# Designing a nanobody against Thoeris protein ThsB

The target is the Thoeris protein ThsB, a TIR-like domain-containing protein from Bacillota.

Target sequence: MPSLKTYDLFISHAWLYGDDYDNLINLLDKASYFYYRNYSAPKEKPLAISNNAFDYQIKEAIDKKIKPVNCVIILGGMYAHRKWMKYELEAAKKLRKPIIIVAPRGQERMPIELQQYPVVRWNTDSIITAIRQLSR

Starting nanobody, numbered sequentially along its chain: QVQLVETGGGLVQAGGSLRLSCAASGNISSIFGMGWFRQAPGKQRELVAAIFGHGIIAYADSVKGRFTISRDNTKGSVYLQMNSLKPEDTAVYYCAAGVGGGDDTDFAYWGRGTQVTVSS

Backbone model:
């Protein structure tokens, strides 16, 4: 019998790589007998801001989203040269969260920093299996 | 390298609503956040609302509960729904985009602005 556990996931993504993010969400939503909560989604109260210095508040918000999750998913094609996706990886490491890399689509190369982590292809069974195995 | 174009400004009576739109073009893959700032005559430019990666949203206290920022997940477009408008909301509204390249997120790109005028 497939697991009935609900998986708490943080999905790392850039602001403008919505297609890959949306494709992953659609893939997970359509999977049979797979239940998850997306901690990357906007569910938190808005920040109270009176200034332009946002980094501390952004880091705190990201940490709060990662702290409760079973596993962190990184879209490998979106990672390179992006300050906030690098921060997300470091936060996942500090919080000792399992990290799963979804392989780049098309001709994008896998950044060397990500090659040490489990990599899955864009395939429902591969992604779901990795989540279940690593999120025990 | 990023161009921002605001639309949707205009004249509206107090208590009314307007929806501002900001379209981004150019190297938009480097953007981590976009926001709305406003400047009234004789005043400093102030943050109104901003939206960042993962749907992290910020509002100025003066607009919280009345204004809603949102984005098109697949485009570099951002919207500001302004409800229950007050004469104090009268200003030029600017769209801005930040790339988050340094120690602090820096709104480095700015539109030309759109006038919002709220009559009593």
């Amino acid at each position: 019998m497939p697991s009935l556990k609900t998986y708490d996931l943080f999905i790392s993504h850039a602001w403008l790589y919505g297609d890959d993010y949306d494709n992953l969400i659609n893939l997970l939503d359509k999977a049979s007998y797979f239940y998850y909560r997306n901690y990357s989604a906007p569910k938190e109260k808005p920040l109270a801001i009176s200034n332009n210095a946002f980094d501390y508040q952004i880091k705190e918000a990201i940490d709060k989203k990662i702290k409760p999750v079973n596993c962190v998913i990184i879209l490998g094609g979106m990672y390179a040269h992006r300050k906030w996706m690098k921060y997300e990886l470091e936060a996942a490491k500090k919080l000792r969260k399992p990290i799963i890399i979804v392989a780049p689509r098309g001709q994008e190369r896998m950044p060397i920093e990500l090659q040490q982590y489990p990599v899955v292809r864009w395939n429902t069974d591969s992604i779901i299996t990795a989540i279940r195995q690593l999120s025990r | 390298q990023v161009q921002l174009v605001e639309t949707g400004g205009g004249l509206v009576q107090a208590g009314g609503s307007l929806r501002l739109s900001c379209a981004a073009s150019g190297n938009i893959s480097s953007i981590f956040g976009m926001g709305w700032f406003r400047q009234a005559p004789g005043k400093q430019r102030e943050l109104v609302a901003a939206i960042f990666g993962h749907g992290i949203i910020a509002y100025a206290d003066s607009v919280k509960g009345r204004f809603t920022i949102s984005r098109d997940n697949t485009k570099g477009s951002v919207y500001l729904q302004m409800n229950s408008l007050k004469p104090e909301d009268t200003a030029v509204y600017y769209c801005a985009a930040g790339v988050g390249g340094g120690d602090d997120t820096d709104f480095a790109y700015w539109g030309r602005g759109t006038q919002v005028t709220v009559s009593s």

Every structure and outcome here reflects a computed view of the interface, not a laboratory measurement.

## S to T at position 29, I to T at 31, A to K at 58, T to I at 105

Binder S29 grazes target L16 and R82, I31 rests on target W15, A58 meets target I49, and T105 hydrogen-bonds to target D55. If these mutations were the only difference from the starting baseline, would binding remain the same?

No, predicted binding falls sharply. No reliable pose emerges, though losing two hydrophobic contacts may contribute.

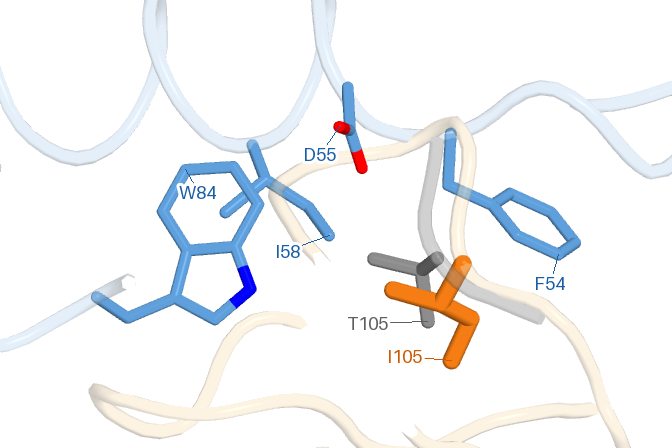
T to I at position 105, overlaid on the earlier pose, with the old side chain gray, the new one orange, and target F54, D55 and I58 blue. Each close-up shows one of several predicted models, with close polar atoms joined by dashes; the description keeps to bonds found in a majority of the models.

## H to T at position 54, G to L at 55

In CDR2, binder H54 nestles among target F10, S12, H13, K65 and E88, hydrogen-bonding to H13 and E88. Binder G55 skims target P42. How would threonine and leucine change the interaction?

They are predicted to weaken it. The pose is uncertain, but threonine may be too short to bridge histidine's partners.

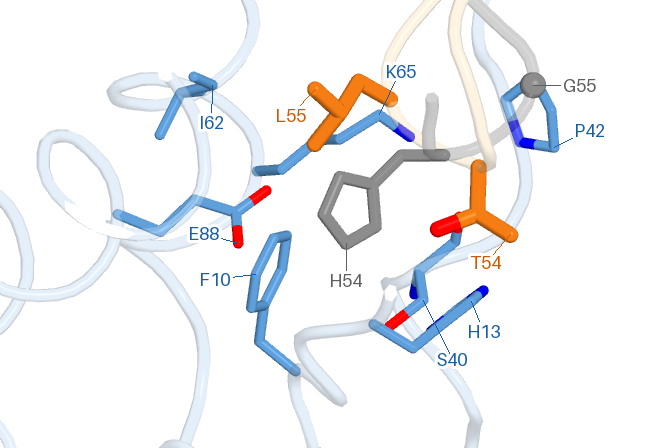
H to T at position 54 and G to L at 55, near target H13, P42 and E88.

## G to A at position 33, T to S at 105

Binder G33 brushes target W15, while T105 bonds to target D55. How do these small mutations change affinity?

They probably lower it, by the prediction. With no dependable pose, contacts cannot explain why.

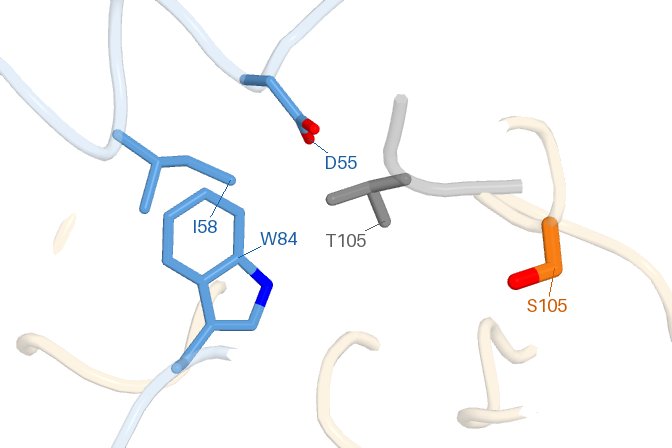
T to S at position 105, overlaid on the earlier pose beside target D55, I58 and W84.

## I to D at position 56, D to Y at 104

Binder I56 lies against target L47 and A61, and D104 makes a backbone hydrogen bond to target D55. What happens to binding if we go with aspartate and tyrosine?

Predicted binding gets much weaker. The pose is unresolved, but burying a charge against hydrophobic residues is plausibly costly.

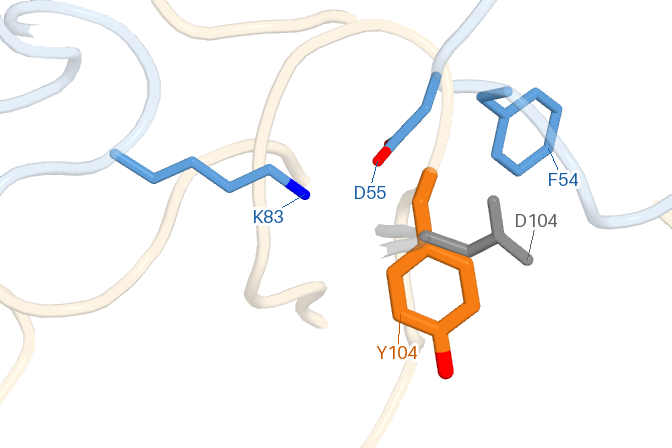
D to Y at position 104, overlaid on the earlier pose near target F54, D55 and K83.

## F to M at position 32, F to Y at 52

Binder F32 touches target I58 and W84, and F52 covers target F54 and I58. Do methionine and tyrosine give the target a stronger partner?

No, a weaker one is predicted. This mutant cannot be placed reliably; tyrosine's hydroxyl may suit the nonpolar patch poorly.

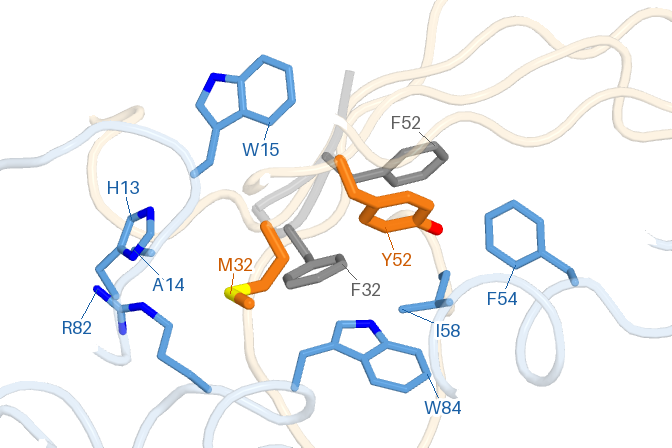
F to M at position 32 and F to Y at 52, near target F54, I58 and W84.

## G to R at position 53, A to G at 58

Binder G53 scarcely reaches target W15, and A58 sits on target I49. Do arginine and glycine make this a weaker binder?

It is predicted to be stronger, in fact, and becomes the baseline. R53 forms a salt bridge with target E88, bonds to the target's H13 backbone and leans on its W84. G58 makes only faint contact, but neighboring Y59 gains a backbone bond with target I49. Charge pairing and a closer backbone approach may both help.

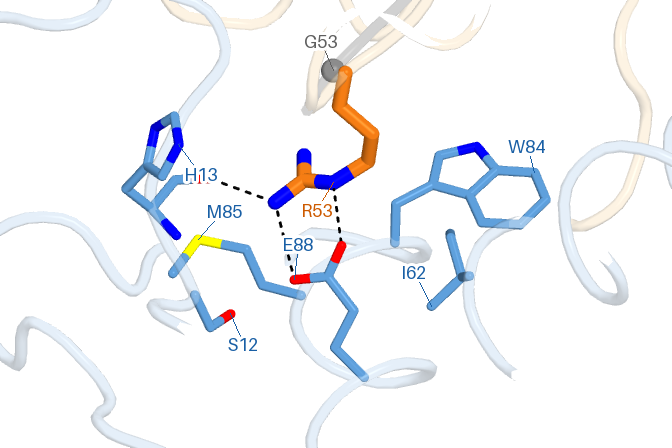
G to R at position 53, near target H13, W84 and E88.

## I to L at position 56, I to F at 57

Binder I56 contacts target L47, A61 and K65, while I57 pairs backbones with target L47. With only these two mutations, would binding remain the same?

No, computed binding drops greatly. F57 keeps the backbone bond and reaches target E44, but L56 loses target L47, and R53 leaves target W84. Isoleucine's branching may fit better at 56.

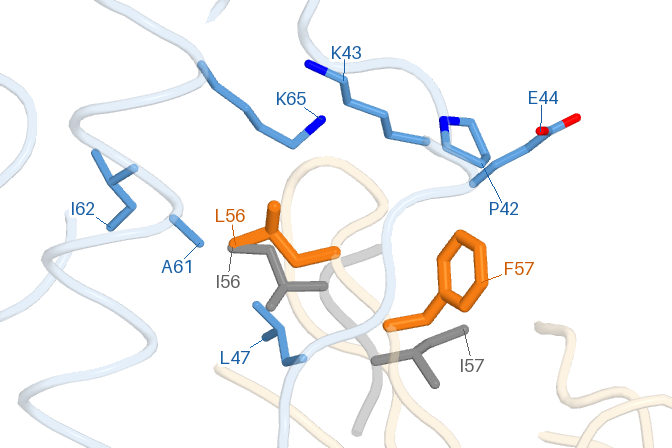
I to L at position 56 and I to F at 57, near target E44, L47 and A61.

## R to G at position 53, G to N at 58

Binder R53 engages target H13, W84 and E88, and G58 grazes target L47 and I49. How would glycine and asparagine change the interaction?

They would greatly weaken it, as modelled. N58 contacts target I49, but G53 merely brushes target W15, so the missing arginine contacts are a likely cause.

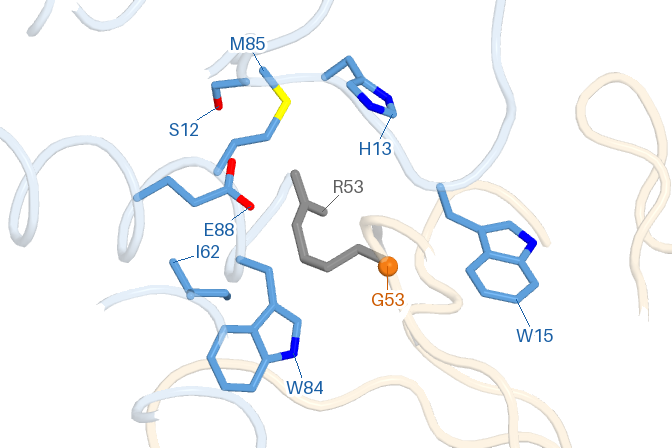
R to G at position 53, near target W15, W84 and E88.

## F to Y at position 52, R to W at 53

Binder F52 rests on target F54 and I58, and R53 pairs with target E88. How do tyrosine and tryptophan change affinity?

They lower predicted affinity steeply. Y52 loses target F54. W53 touches target W15, I58, I62 and W84 and hydrogen-bonds to E88, but this packing apparently cannot offset the lost salt bridge and aromatic contact.

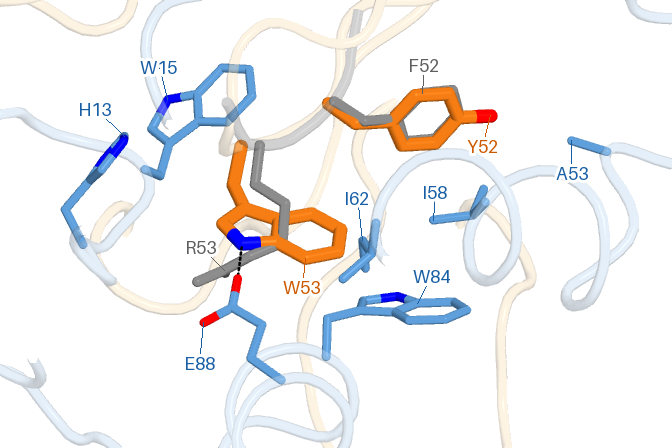
F to Y at position 52 and R to W at 53, near target I58, W84 and E88.

## G to A at position 33, R to G at 53, G to A at 58, D to G at 103

Binder G33 skims target W15, R53 pairs with target E88, G58 grazes target I49, and D103 makes a backbone bond to target K83. What happens if we change all four?

Modelled binding gets far weaker. A58 gains packing against target I49 and F54, but the bonds at 53 and 103 vanish, probably outweighing it.

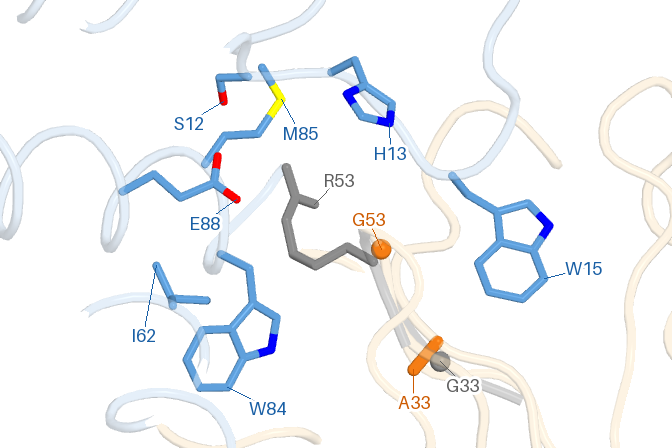
R to G at position 53 and G to A at 33, near target W15, W84 and E88.

## S to Y at position 29, G to A at 33

In CDR1, binder S29 lightly contacts target A14, W15 and R82, and G33 brushes that same W15. Do tyrosine and alanine give the target a stronger partner?

Yes, a stronger one is predicted, and this mutant becomes the baseline. Y29 makes a backbone bond to target R82. A33 still hardly contacts target W15, but binder I51 gains a backbone bond to it and V78 settles against it, suggesting a subtle repositioning.

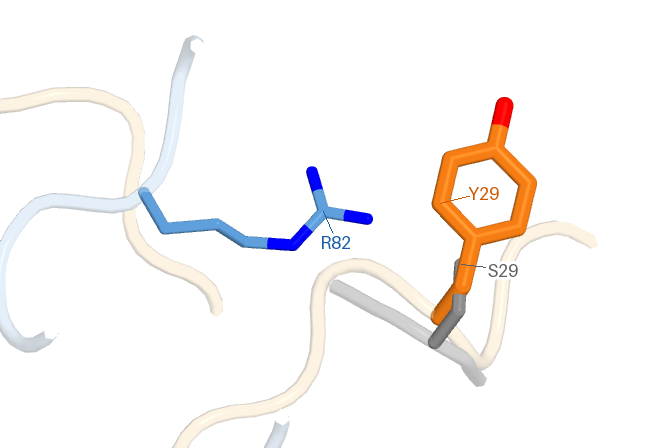
S to Y at position 29, beside target R82.

## R to G at position 53, G to N at 58, alongside Y29 and A33

Binder R53 still holds target H13, W84 and E88, while G58 skims target L47 and I49. Do glycine and asparagine make this baseline a weaker binder?

Yes, far weaker in the prediction. No trustworthy pose remains, consistent with arginine acting as an anchor.

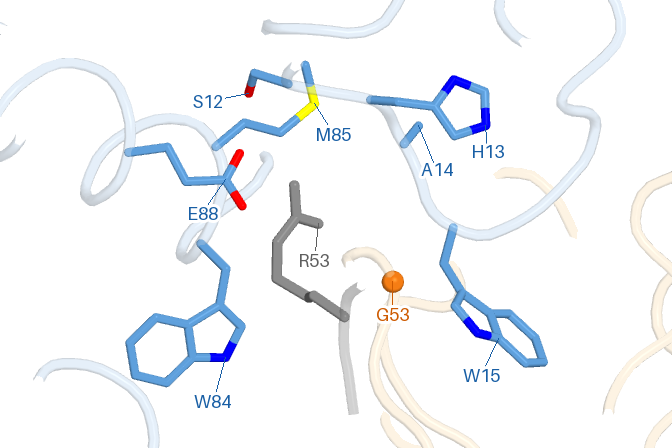
R to G at position 53, near target H13, W84 and E88.

## S to T at position 30, F to W at 32, F to Y at 52, G to M at 58

Binder S30 has no lasting contact, F32 meets target W84, F52 covers target F54 and I58, and G58 grazes target I49. Would binding remain the same with these four mutations?

No, it is expected to decrease greatly. The pose is uncertain, but every replacement is larger, so crowding is plausible.

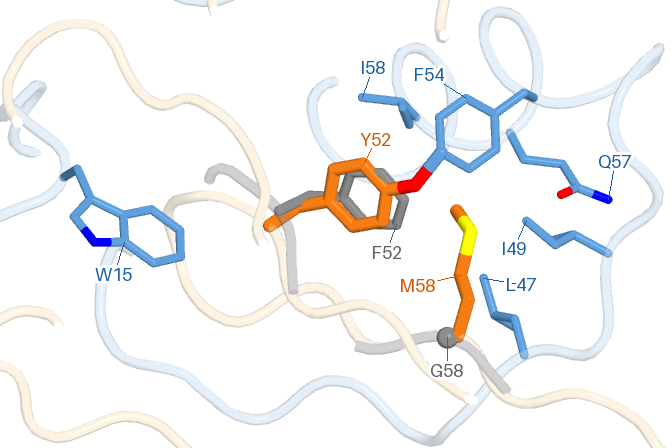
F to Y at position 52 and G to M at 58, near target I49, F54 and I58.

## I to S at position 56, G to L at 101

Binder I56 lies on target L47, A61 and K65, whereas G101 in CDR3 has no consistent partner. How would serine and leucine change the interaction?

They are predicted to weaken it severely. No clear pose forms; serine is probably too small and polar to replace isoleucine.

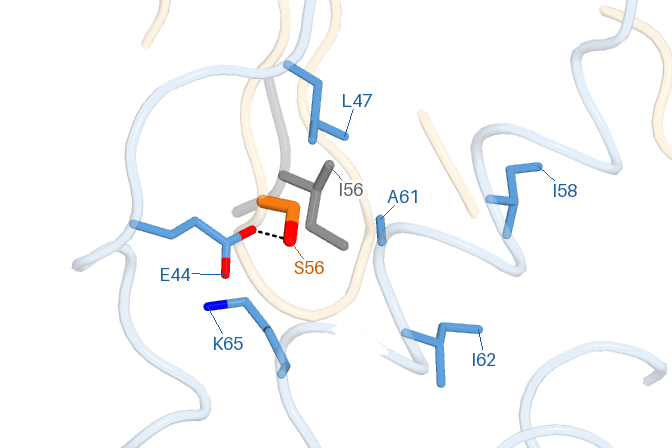
I to S at position 56, near target L47, A61 and K65.

## R to G at position 53, I to L at 56

Binder R53 pairs with target E88, and I56 touches target L47, A61 and K65. How do glycine and leucine change affinity?

Computed affinity plunges, leaving no reliable pose. Binder G58 is retained, so it apparently cannot compensate for these two mutations.

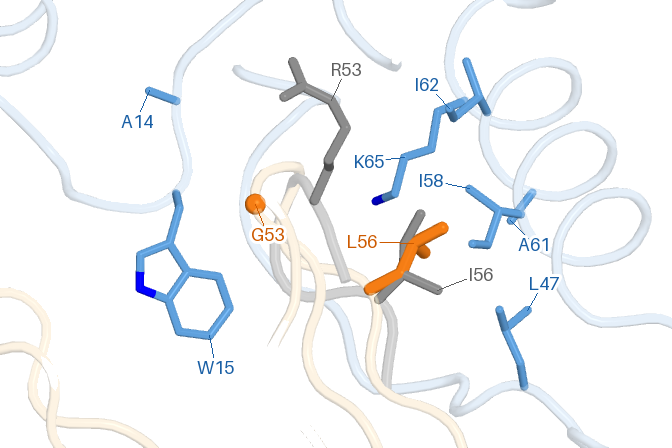
R to G at position 53 and I to L at 56, near target W15, L47 and A61.

## R to Y at position 53, Y to I at 59

Binder R53 salt-bridges target E88, while Y59 rests on target P46 and pairs backbones with target L47 and I49. What happens if we go with tyrosine and isoleucine?

Predicted binding gets much weaker. Y53 contacts target A14, W15 and W84 and hydrogen-bonds to E88, but lacks a charge. I59 loses the bond to target I49. Either loss could matter.

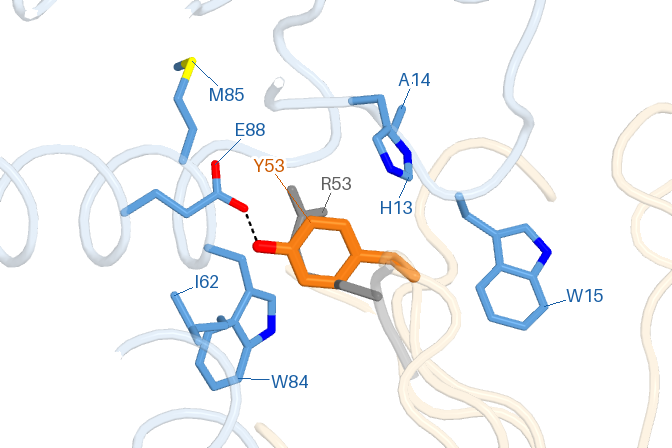
R to Y at position 53, near target W15, W84 and E88.

## Y to S at position 29, F to K at 32, Y to R at 59, T to S at 105

Binder Y29 makes a backbone bond to target R82, F32 touches target W84, Y59 lines target P46, L47 and I49, and T105 now only grazes target F54, D55 and K83. Does this mutant give the target a stronger partner?

Yes, it is predicted to, and it becomes the baseline. S29, K32 and R59 preserve their predecessors' contacts, suggesting those need no aromatic ring. S105 meets target F54 and hydrogen-bonds to target D55, while binder R53 and I56 reach target I62. These gains may outweigh losses such as R53's bond to target H13, though no single mutation can be credited.

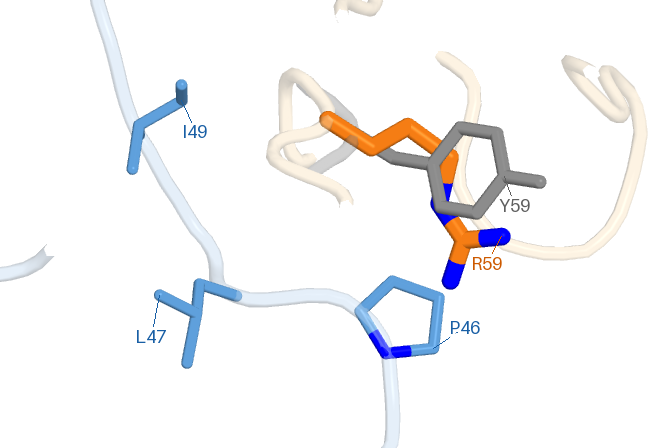
Y to R at position 59, beside target P46, L47 and I49.

## What the predictions favor

That last mutant is the best overall, predicted to bind far better than the starting nanobody. It carries K32, A33, R53, G58, R59 and S105.

Final sequence: QVQLVETGGGLVQAGGSLRLSCAASGNISSIKAMGWFRQAPGKQRELVAAIFRHGIIGRADSVKGRFTISRDNTKGSVYLQMNSLKPEDTAVYYCAAGVGGGDDSDFAYWGRGTQVTVSS

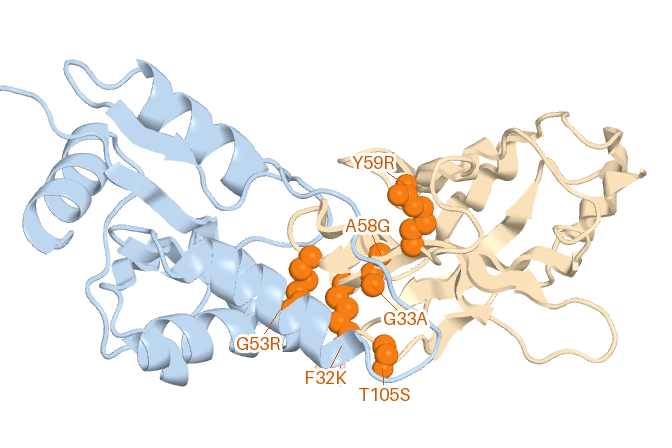
The final complex, with the target pale blue, the binder pale orange and side chains that differ from the start as orange spheres.

Because mutations always come in groups here, individual preferences are inferences. The predictions favor an interface centered on the binder's CDR2: phenylalanine at 52 against target F54 and I58, a positive arginine at 53 and a hydrogen-bonding histidine at 54 facing target E88, and hydrophobic isoleucine at 56. Glycine suits position 58, between residues that pair backbones with target L47 and I49.

Around this core, hydrophobic binder residues I31, M34, I51 and V78 surround target W15, and a small hydroxyl side chain at 105 meets target D55. Binder positions 29, 32 and 59 allow some variety. The predictions disfavor tyrosine at 52, glycine or aromatics at 53, polar residues or even leucine at 56, and bulk at 58.